User: The target is a cupin from Jiulongibacter sediminis: MKNLNEIQFDSEKPSVNIIEKTDKSNYLAIGLLNKQVLTKHKTSFKTILTVLKGKILFKIGLKKIELKSLQVFEIPINEEHEVIGLDSENIFILFQEKQ

The starting nanobody, numbered sequentially, is: QVQLVESGGGLVQAGGSLRLSCAASGSITNFLQVGWYRQAPGKQRELVAVIYLGEIPHYADSVEGRSTISSDNAKNTVYLQLSSLKPEDTAVYYCNAIRGNGLSRSDRADYWGQGTQVTVSS

This is the structural model for those sequences.
Amino acid sequence: MKNLNEIQFDSEKPSVNIIEKTDKSNYLAIGLLNKQVLTKHKTSFKTILTVLKGKILFKIGLKKIELKSLQVFEIPINEEHEVIGLDSENIFILFQEKQ
Amino acid sequence: QVQLVESGGGLVQAGGSLRLSCAASGSITNFLQVGWYRQAPGKQRELVAVIYLGEIPHYADSVEGRSTISSDNAKNTVYLQLSSLKPEDTAVYYCNAIRGNGLSRSDRADYWGQGTQVTVSS
Repeated sequence: MKNLNEIQFDSEKPSVNIIEKTDKSNYLAIGLLNKQVLTKHKTSFKTILTVLKGKILFKIGLKKIELKSLQVFEIPINEEHEVIGLDSENIFILFQEKQ
Repeated sequence: QVQLVESGGGLVQAGGSLRLSCAASGSITNFLQVGWYRQAPGKQRELVAVIYLGEIPHYADSVEGRSTISSDNAKNTVYLQLSSLKPEDTAVYYCNAIRGNGLSRSDRADYWGQGTQVTVSS
């Protein structure tokens, strides 16, 4: 059993954690403190983001999308995006299909 | 047991660039993260940049916009490109790697290199 409420936040960088990793998928948990940024990057894999705690700002192109707990967002492939924590403690999960 | 060996440090004039290399004795795809820290005399060690899972970069504010972290998984090497160097960047730069999933401290393993000196002259 893995308890995502026990994620360790880090004042210097995002908390990145592996829930499950296989040849065909990545399942990650990300913790962000207020104003912490998961830096601009893109992926060639379909990725589904689900917010578990708090609120985040998802930036893609010229769009800014606020996502709060229990909201789900599909990240388009090959588009640069970044994520910013808006509450004091924010947790979201990412599921990536590599195939 | 993983060994990390840094290289690419040296003396450079302000405004110049350097590429630091961190070569691992094993596959870097098995690490949760690989990153660079630096320590100047009389100061605490601070984060410079980290790459998660060989794919997701993160930069400290002090180097954002003038640094790039990347990995070459075939060579088991992580690079830190620093540009627009300032005298304030003078420090020993250490490579750090973390194994584990980040959710359990009992299977976390931290590895550190011996450091490489970067000296930026004005």

All structures and binding effects here are computed predictions, not measurements.

What do Y52M and N101M do to the nanobody?

Model: Together they are predicted to weaken binding. In CDR2, Tyr52 hydrogen-bonds to the target's Pro14 backbone and packs against its Val16, whereas methionine only packs. In CDR3, the backbone hydrogen bond to target Ile18 passes from position 101 to Gly102. Either mutation could be responsible.

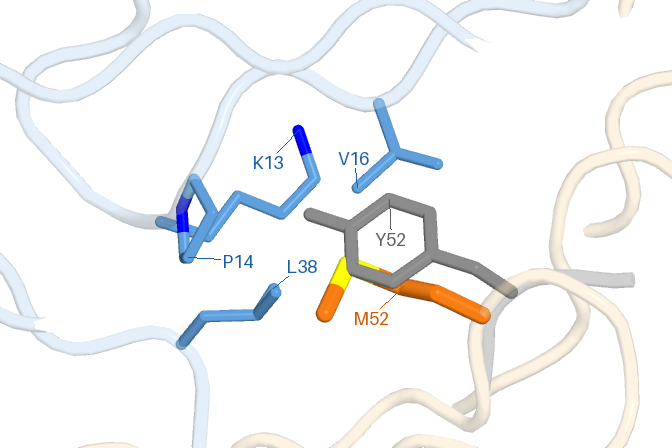
Y52M near target Lys13, Pro14, Val16 and Leu38, with the old side chain gray, the new one orange and target residues blue. In every panel, a dashed line is a polar contact in that particular model; some don't hold up in repeat predictions, and the text doesn't count them.

User: What about N30D with L53I?

Model: The calculation favors this pair, which becomes the parent sequence. In CDR1, Asp30 forms a salt bridge with target Lys21, where asparagine had no stable contact. Ile53 keeps leucine's packing on target Ile18 and Leu28 and adds Lys21 and Asn26. The binder's backbone also gains hydrogen bonds, from Thr29 to target Lys21 and from Gly54 to target Gln96. Charge pairing and better fit may both contribute.

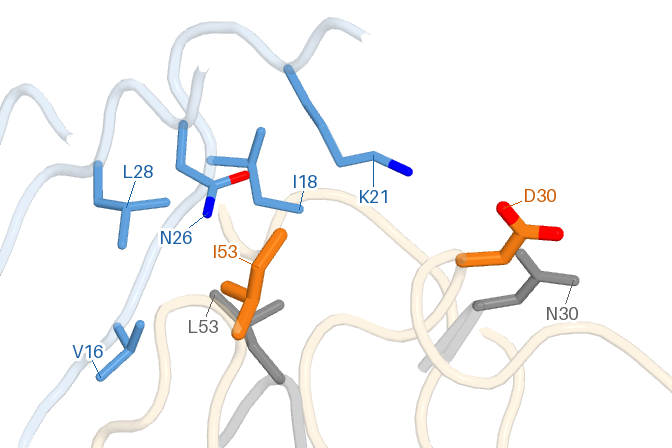
L53I and N30D with target Val16, Ile18, Lys21, Asn26 and Leu28.

User: How does G54S fare?

Model: It is predicted to weaken binding greatly. Glycine's backbone hydrogen bond to target Gln96 disappears, and serine only grazes the surface. Its binder neighbors Ile53 and Glu55 also lose some packing. This loop probably needs glycine's small size or its unusual backbone freedom.

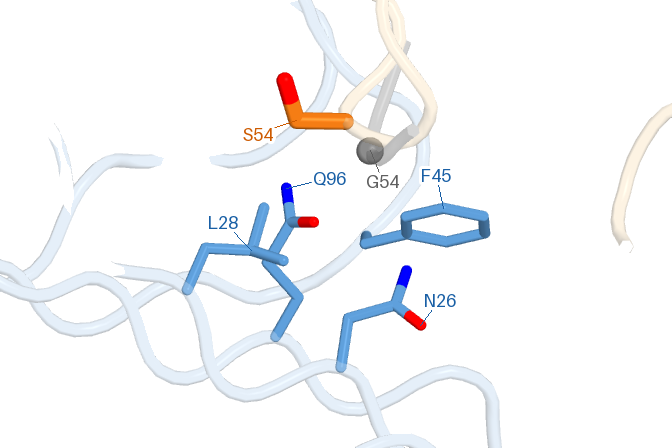
G54S with target Asn26, Leu28, Phe45 and Gln96.

User: And G54S combined with P57I?

Model: This variant is strongly disfavored by the calculation. Ser54 does hydrogen-bond to target Gln96 here, and position 57 trades packing on target His41 for a backbone hydrogen bond to Thr39. However, binder Ile53 again loses target Asn26. G54S is costly alone, so it is the likelier cause.

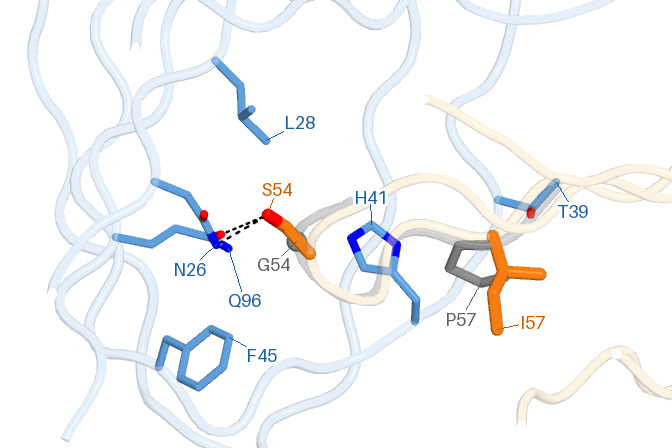
G54S and P57I with target Asn26, Leu28, Thr39, His41, Phe45 and Gln96.

User: What happens with I53Y?

Model: It is predicted to weaken binding sharply. Tyrosine reaches target Val16 and keeps Lys21 and Leu28, but gives up Ile18 and Asn26. The backbone hydrogen bonds from binder Thr29 and Gly54 also go. The ring seems too bulky for a site that suits a compact, branched side chain.

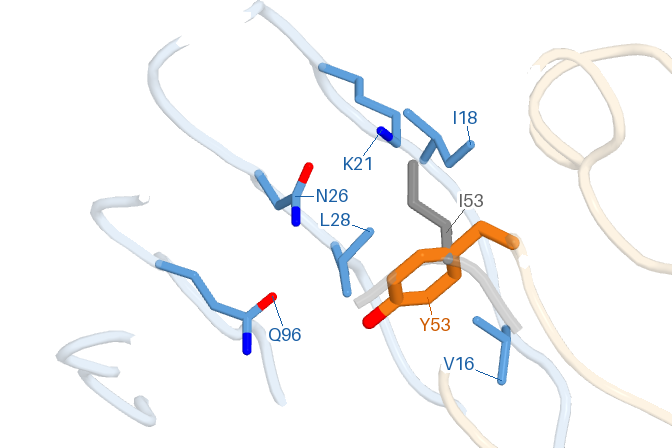
I53Y with target Val16, Ile18, Lys21, Asn26, Leu28 and Gln96.

User: What about T29P and I56R?

Model: The calculation heavily disfavors them. Pro29, which has no backbone NH, loses threonine's hydrogen bond to target Lys21. Arg56 keeps isoleucine's packing on target Leu38, adds His41, and hydrogen-bonds to His81 and the Thr39 backbone. Meanwhile, binder Gly54 lets go of target Gln96. The new contacts apparently fail to repay the losses, though neither mutation can be singled out.

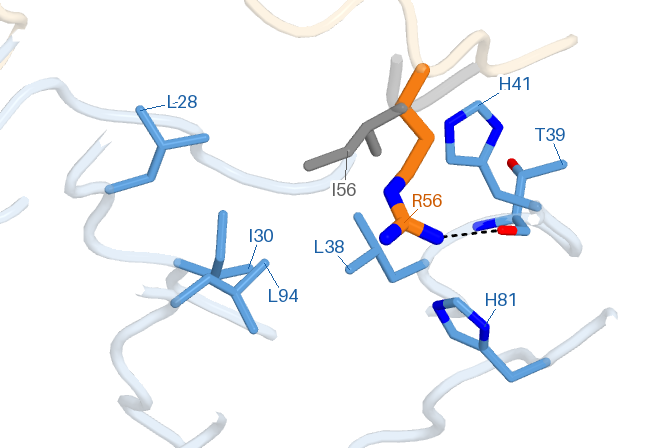
I56R with target Leu28, Ile30, Leu38, Thr39, His41, His81 and Leu94.

User: How do E55G and N101S compare with the parent sequence?

Model: They are predicted to weaken binding. Glu55 hydrogen-bonds to target Thr43 and Ser44 and packs against Thr43 and Phe45, and glycine retains none of this. Ser101 preserves asparagine's backbone hydrogen bond and packing with target Ile18. That points to the missing glutamate as the probable cause.

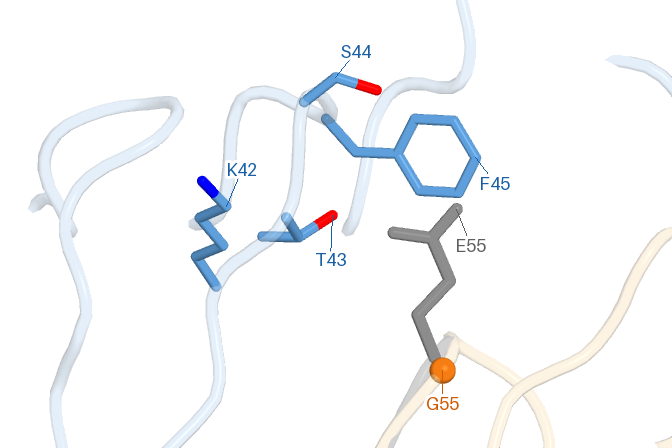
E55G with target Lys42, Thr43, Ser44 and Phe45.

User: What do G54W and N101Y do?

Model: The pair is disfavored by a wide margin. Trp54 makes no lasting contact in place of glycine's hydrogen bond to target Gln96. Tyr101 packs on target Ile18 and Lys21 but loses the backbone pairing with Ile18. The result fits a lack of room at position 54, although the tyrosine may share the blame.

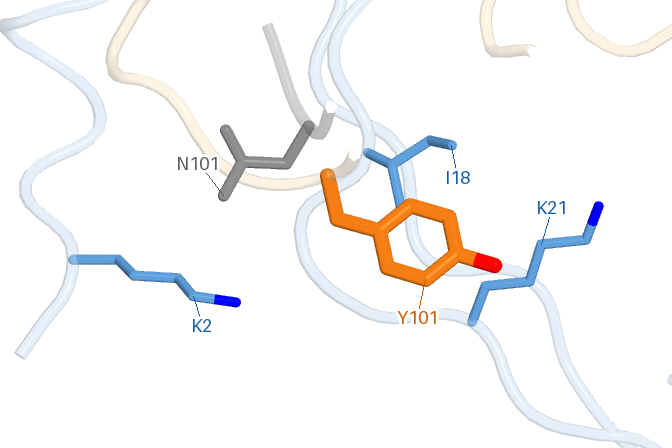
N101Y with target Lys2, Ile18 and Lys21.

User: And I56T with G102K?

Model: These are predicted to weaken binding severely. The variant has no reliable modelled placement, so its contacts cannot explain why. In the parent sequence, Ile56 packs on target Leu38 and Gly102 just brushes target Asn17. Threonine might be too small and polar for that leucine, or lysine might disturb CDR3.

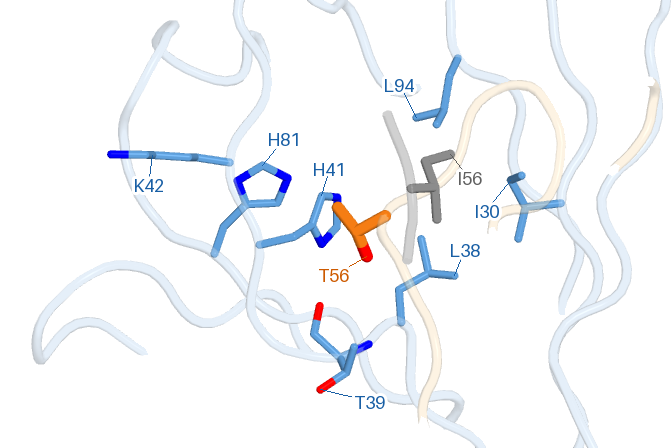
I56T, laid onto the earlier design's pose, with target Ile30, Leu38, Thr39, His41, Lys42, His81 and Leu94.

User: What is the effect of P57E?

Model: Predicted binding is essentially unchanged, and the parent sequence stays. Glutamate packs on target His41 as proline does, with no salt bridge. Next door, binder His58 switches its hydrogen bond from the backbone of target Glu12 to that of Val37. Proline's rigidity appears dispensable.

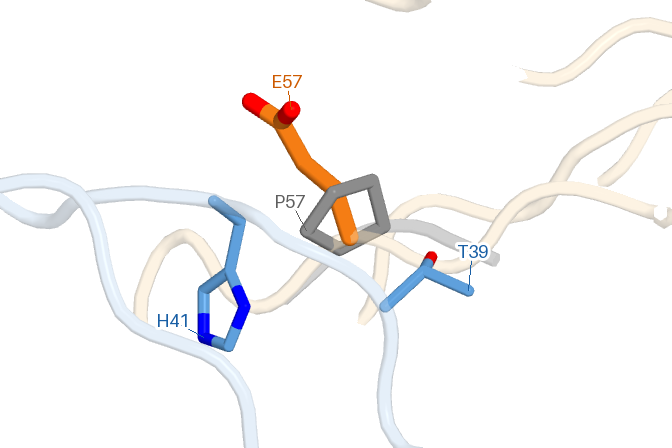
P57E with target Thr39 and His41.

User: What about G54T plus G100P?

Model: The calculation strongly disfavors this variant and finds no dependable pose, leaving no new contacts to read. In the parent sequence, Gly54 hydrogen-bonds to target Gln96, while Gly100 only skims target Ile18. Branched threonine and rigid proline both restrict the backbone, so either could distort its loop.

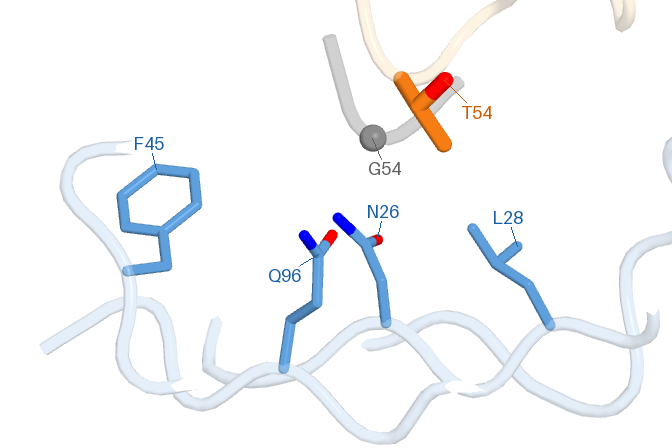
G54T with target Asn26, Leu28, Phe45 and Gln96.

User: How does P57I do by itself?

Model: It is predicted to strengthen binding and joins the parent sequence. Isoleucine still packs on target His41, while binder His58 now hydrogen-bonds to the backbones of target Val37 and Thr39, releasing Glu12. Glutamate caused a similar rearrangement without benefit, so the contacts explain the gain only partly. Isoleucine's preference for an extended backbone may help.

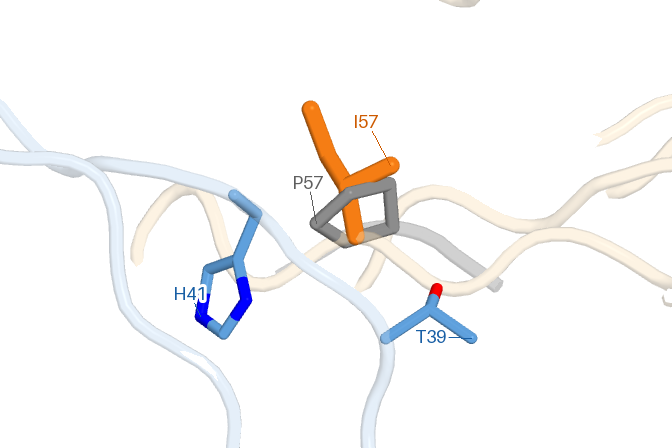
P57I with target Thr39 and His41.

User: What happens with G54K and G100E?

Model: Together they are predicted to weaken binding substantially. The Gly54 backbone now hydrogen-bonds to target Thr43 as well as Gln96, and lysine holds neither. Binder Thr29 and Ile53 also lose target Lys21. Glu100 touches target Ile18 as faintly as glycine does, so position 54 is the stronger suspect.

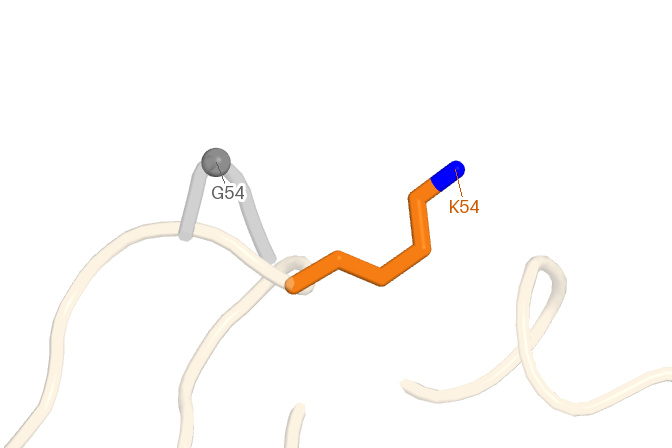
G54K, with the old binder laid onto the new pose and no target residue close enough to draw.

User: And I53L with I57T?

Model: The calculation disfavors this pair. Leu53 keeps target Ile18 and Leu28 but loses Lys21 and Asn26, and the backbone hydrogen bonds from binder Thr29 and Gly54 vanish. Thr57 exchanges packing on target His41 for a backbone hydrogen bond to Thr39. With Asp30 still present, this suggests that isoleucine's shape at 53 helps seat the loops, though Thr57 may also cost something.

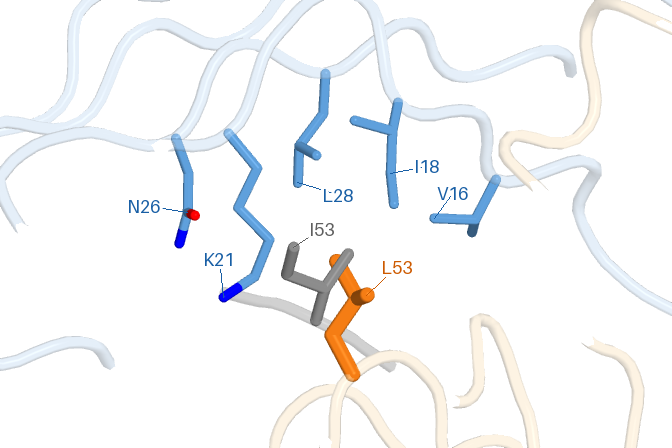
I53L with target Val16, Ile18, Lys21, Asn26 and Leu28.

User: What does Y52F do?

Model: It leaves predicted binding about the same, so Tyr52 stays. Phenylalanine loses the hydrogen bond to the target's Pro14 backbone but still packs on Val16. The hydroxyl evidently adds little, so losing that bond is unlikely to explain the earlier methionine variant.

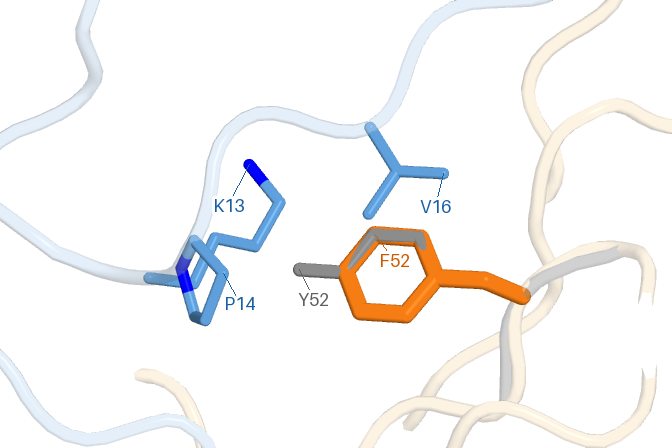
Y52F with target Lys13, Pro14 and Val16.

User: What about I56L and H58F?

Model: They are predicted to strengthen binding and are carried forward. Leu56 extends isoleucine's contact with target Leu38 to Val16, His41 and Leu94, a largely hydrophobic patch. Phe58 gives up histidine's contacts with target Val37 and Thr39 but keeps packing on Lys13 and Pro14. Binder Ile57 now pairs backbone to backbone with target Thr39. Fuller nonpolar packing plausibly outweighs the lost polar contacts, though the mutations' separate contributions are unknown.

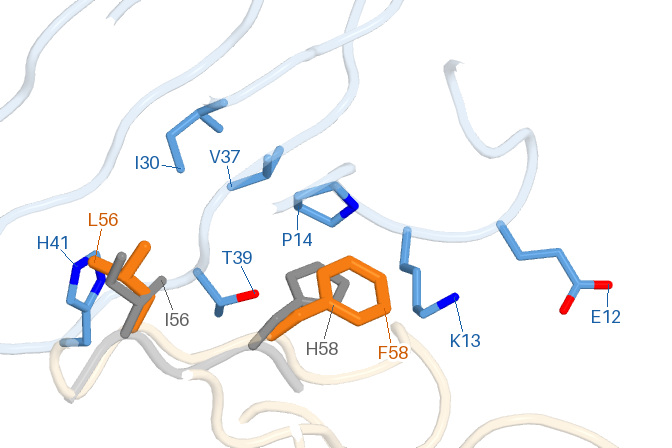
H58F and I56L with target Glu12, Lys13, Pro14, Ile30, Val37, Thr39 and His41.

User: Which design is best overall?

Model: The one carrying N30D, L53I, I56L, P57I and H58F, which has a confidently modelled interface and is predicted to bind far more strongly than the start: QVQLVESGGGLVQAGGSLRLSCAASGSITDFLQVGWYRQAPGKQRELVAVIYIGELIFYADSVEGRSTISSDNAKNTVYLQLSSLKPEDTAVYYCNAIRGNGLSRSDRADYWGQGTQVTVSS

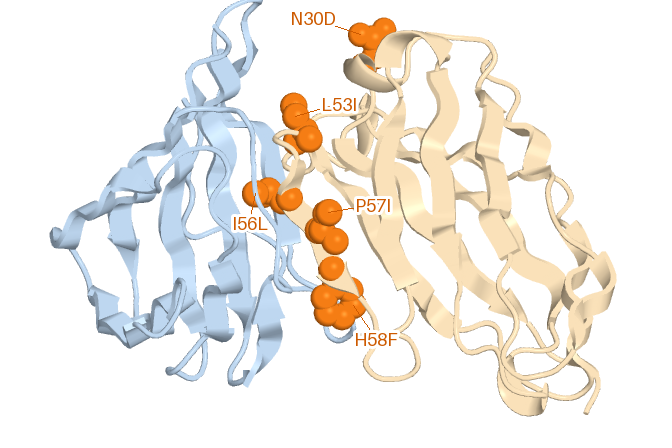
The final complex, with the target pale blue, the binder pale orange and side chains that differ from the start as orange spheres.

User: What does this target want from a binder?

Model: The predictions favor an interface carried mainly by CDR2. They prefer isoleucine at 53 against target Ile18, Lys21, Asn26 and Leu28, and glycine at 54, whose backbone reaches target Thr43 and Gln96. Glu55 supplies hydrogen bonds to target Thr43 and Ser44. Leucine at 56 suits the patch around target Leu38, and isoleucine at 57 lies against target Thr39 and His41. Aromatic rings work at 52 and 58, over the target's Lys13 to Val16 stretch.

On the flanks, the favored designs keep backbone hydrogen bonds from binder Thr29 to target Lys21 and from binder Asn101 to target Ile18. The role of binder Asp30 is less certain, since its salt bridge is not among the final design's main contacts.

Above all, the predictions argue against a side chain at 54 or a bulky ring at 53. Removing Glu55's side chain, or placing arginine or threonine at 56, also looks unfavorable, although that evidence comes only from paired mutations.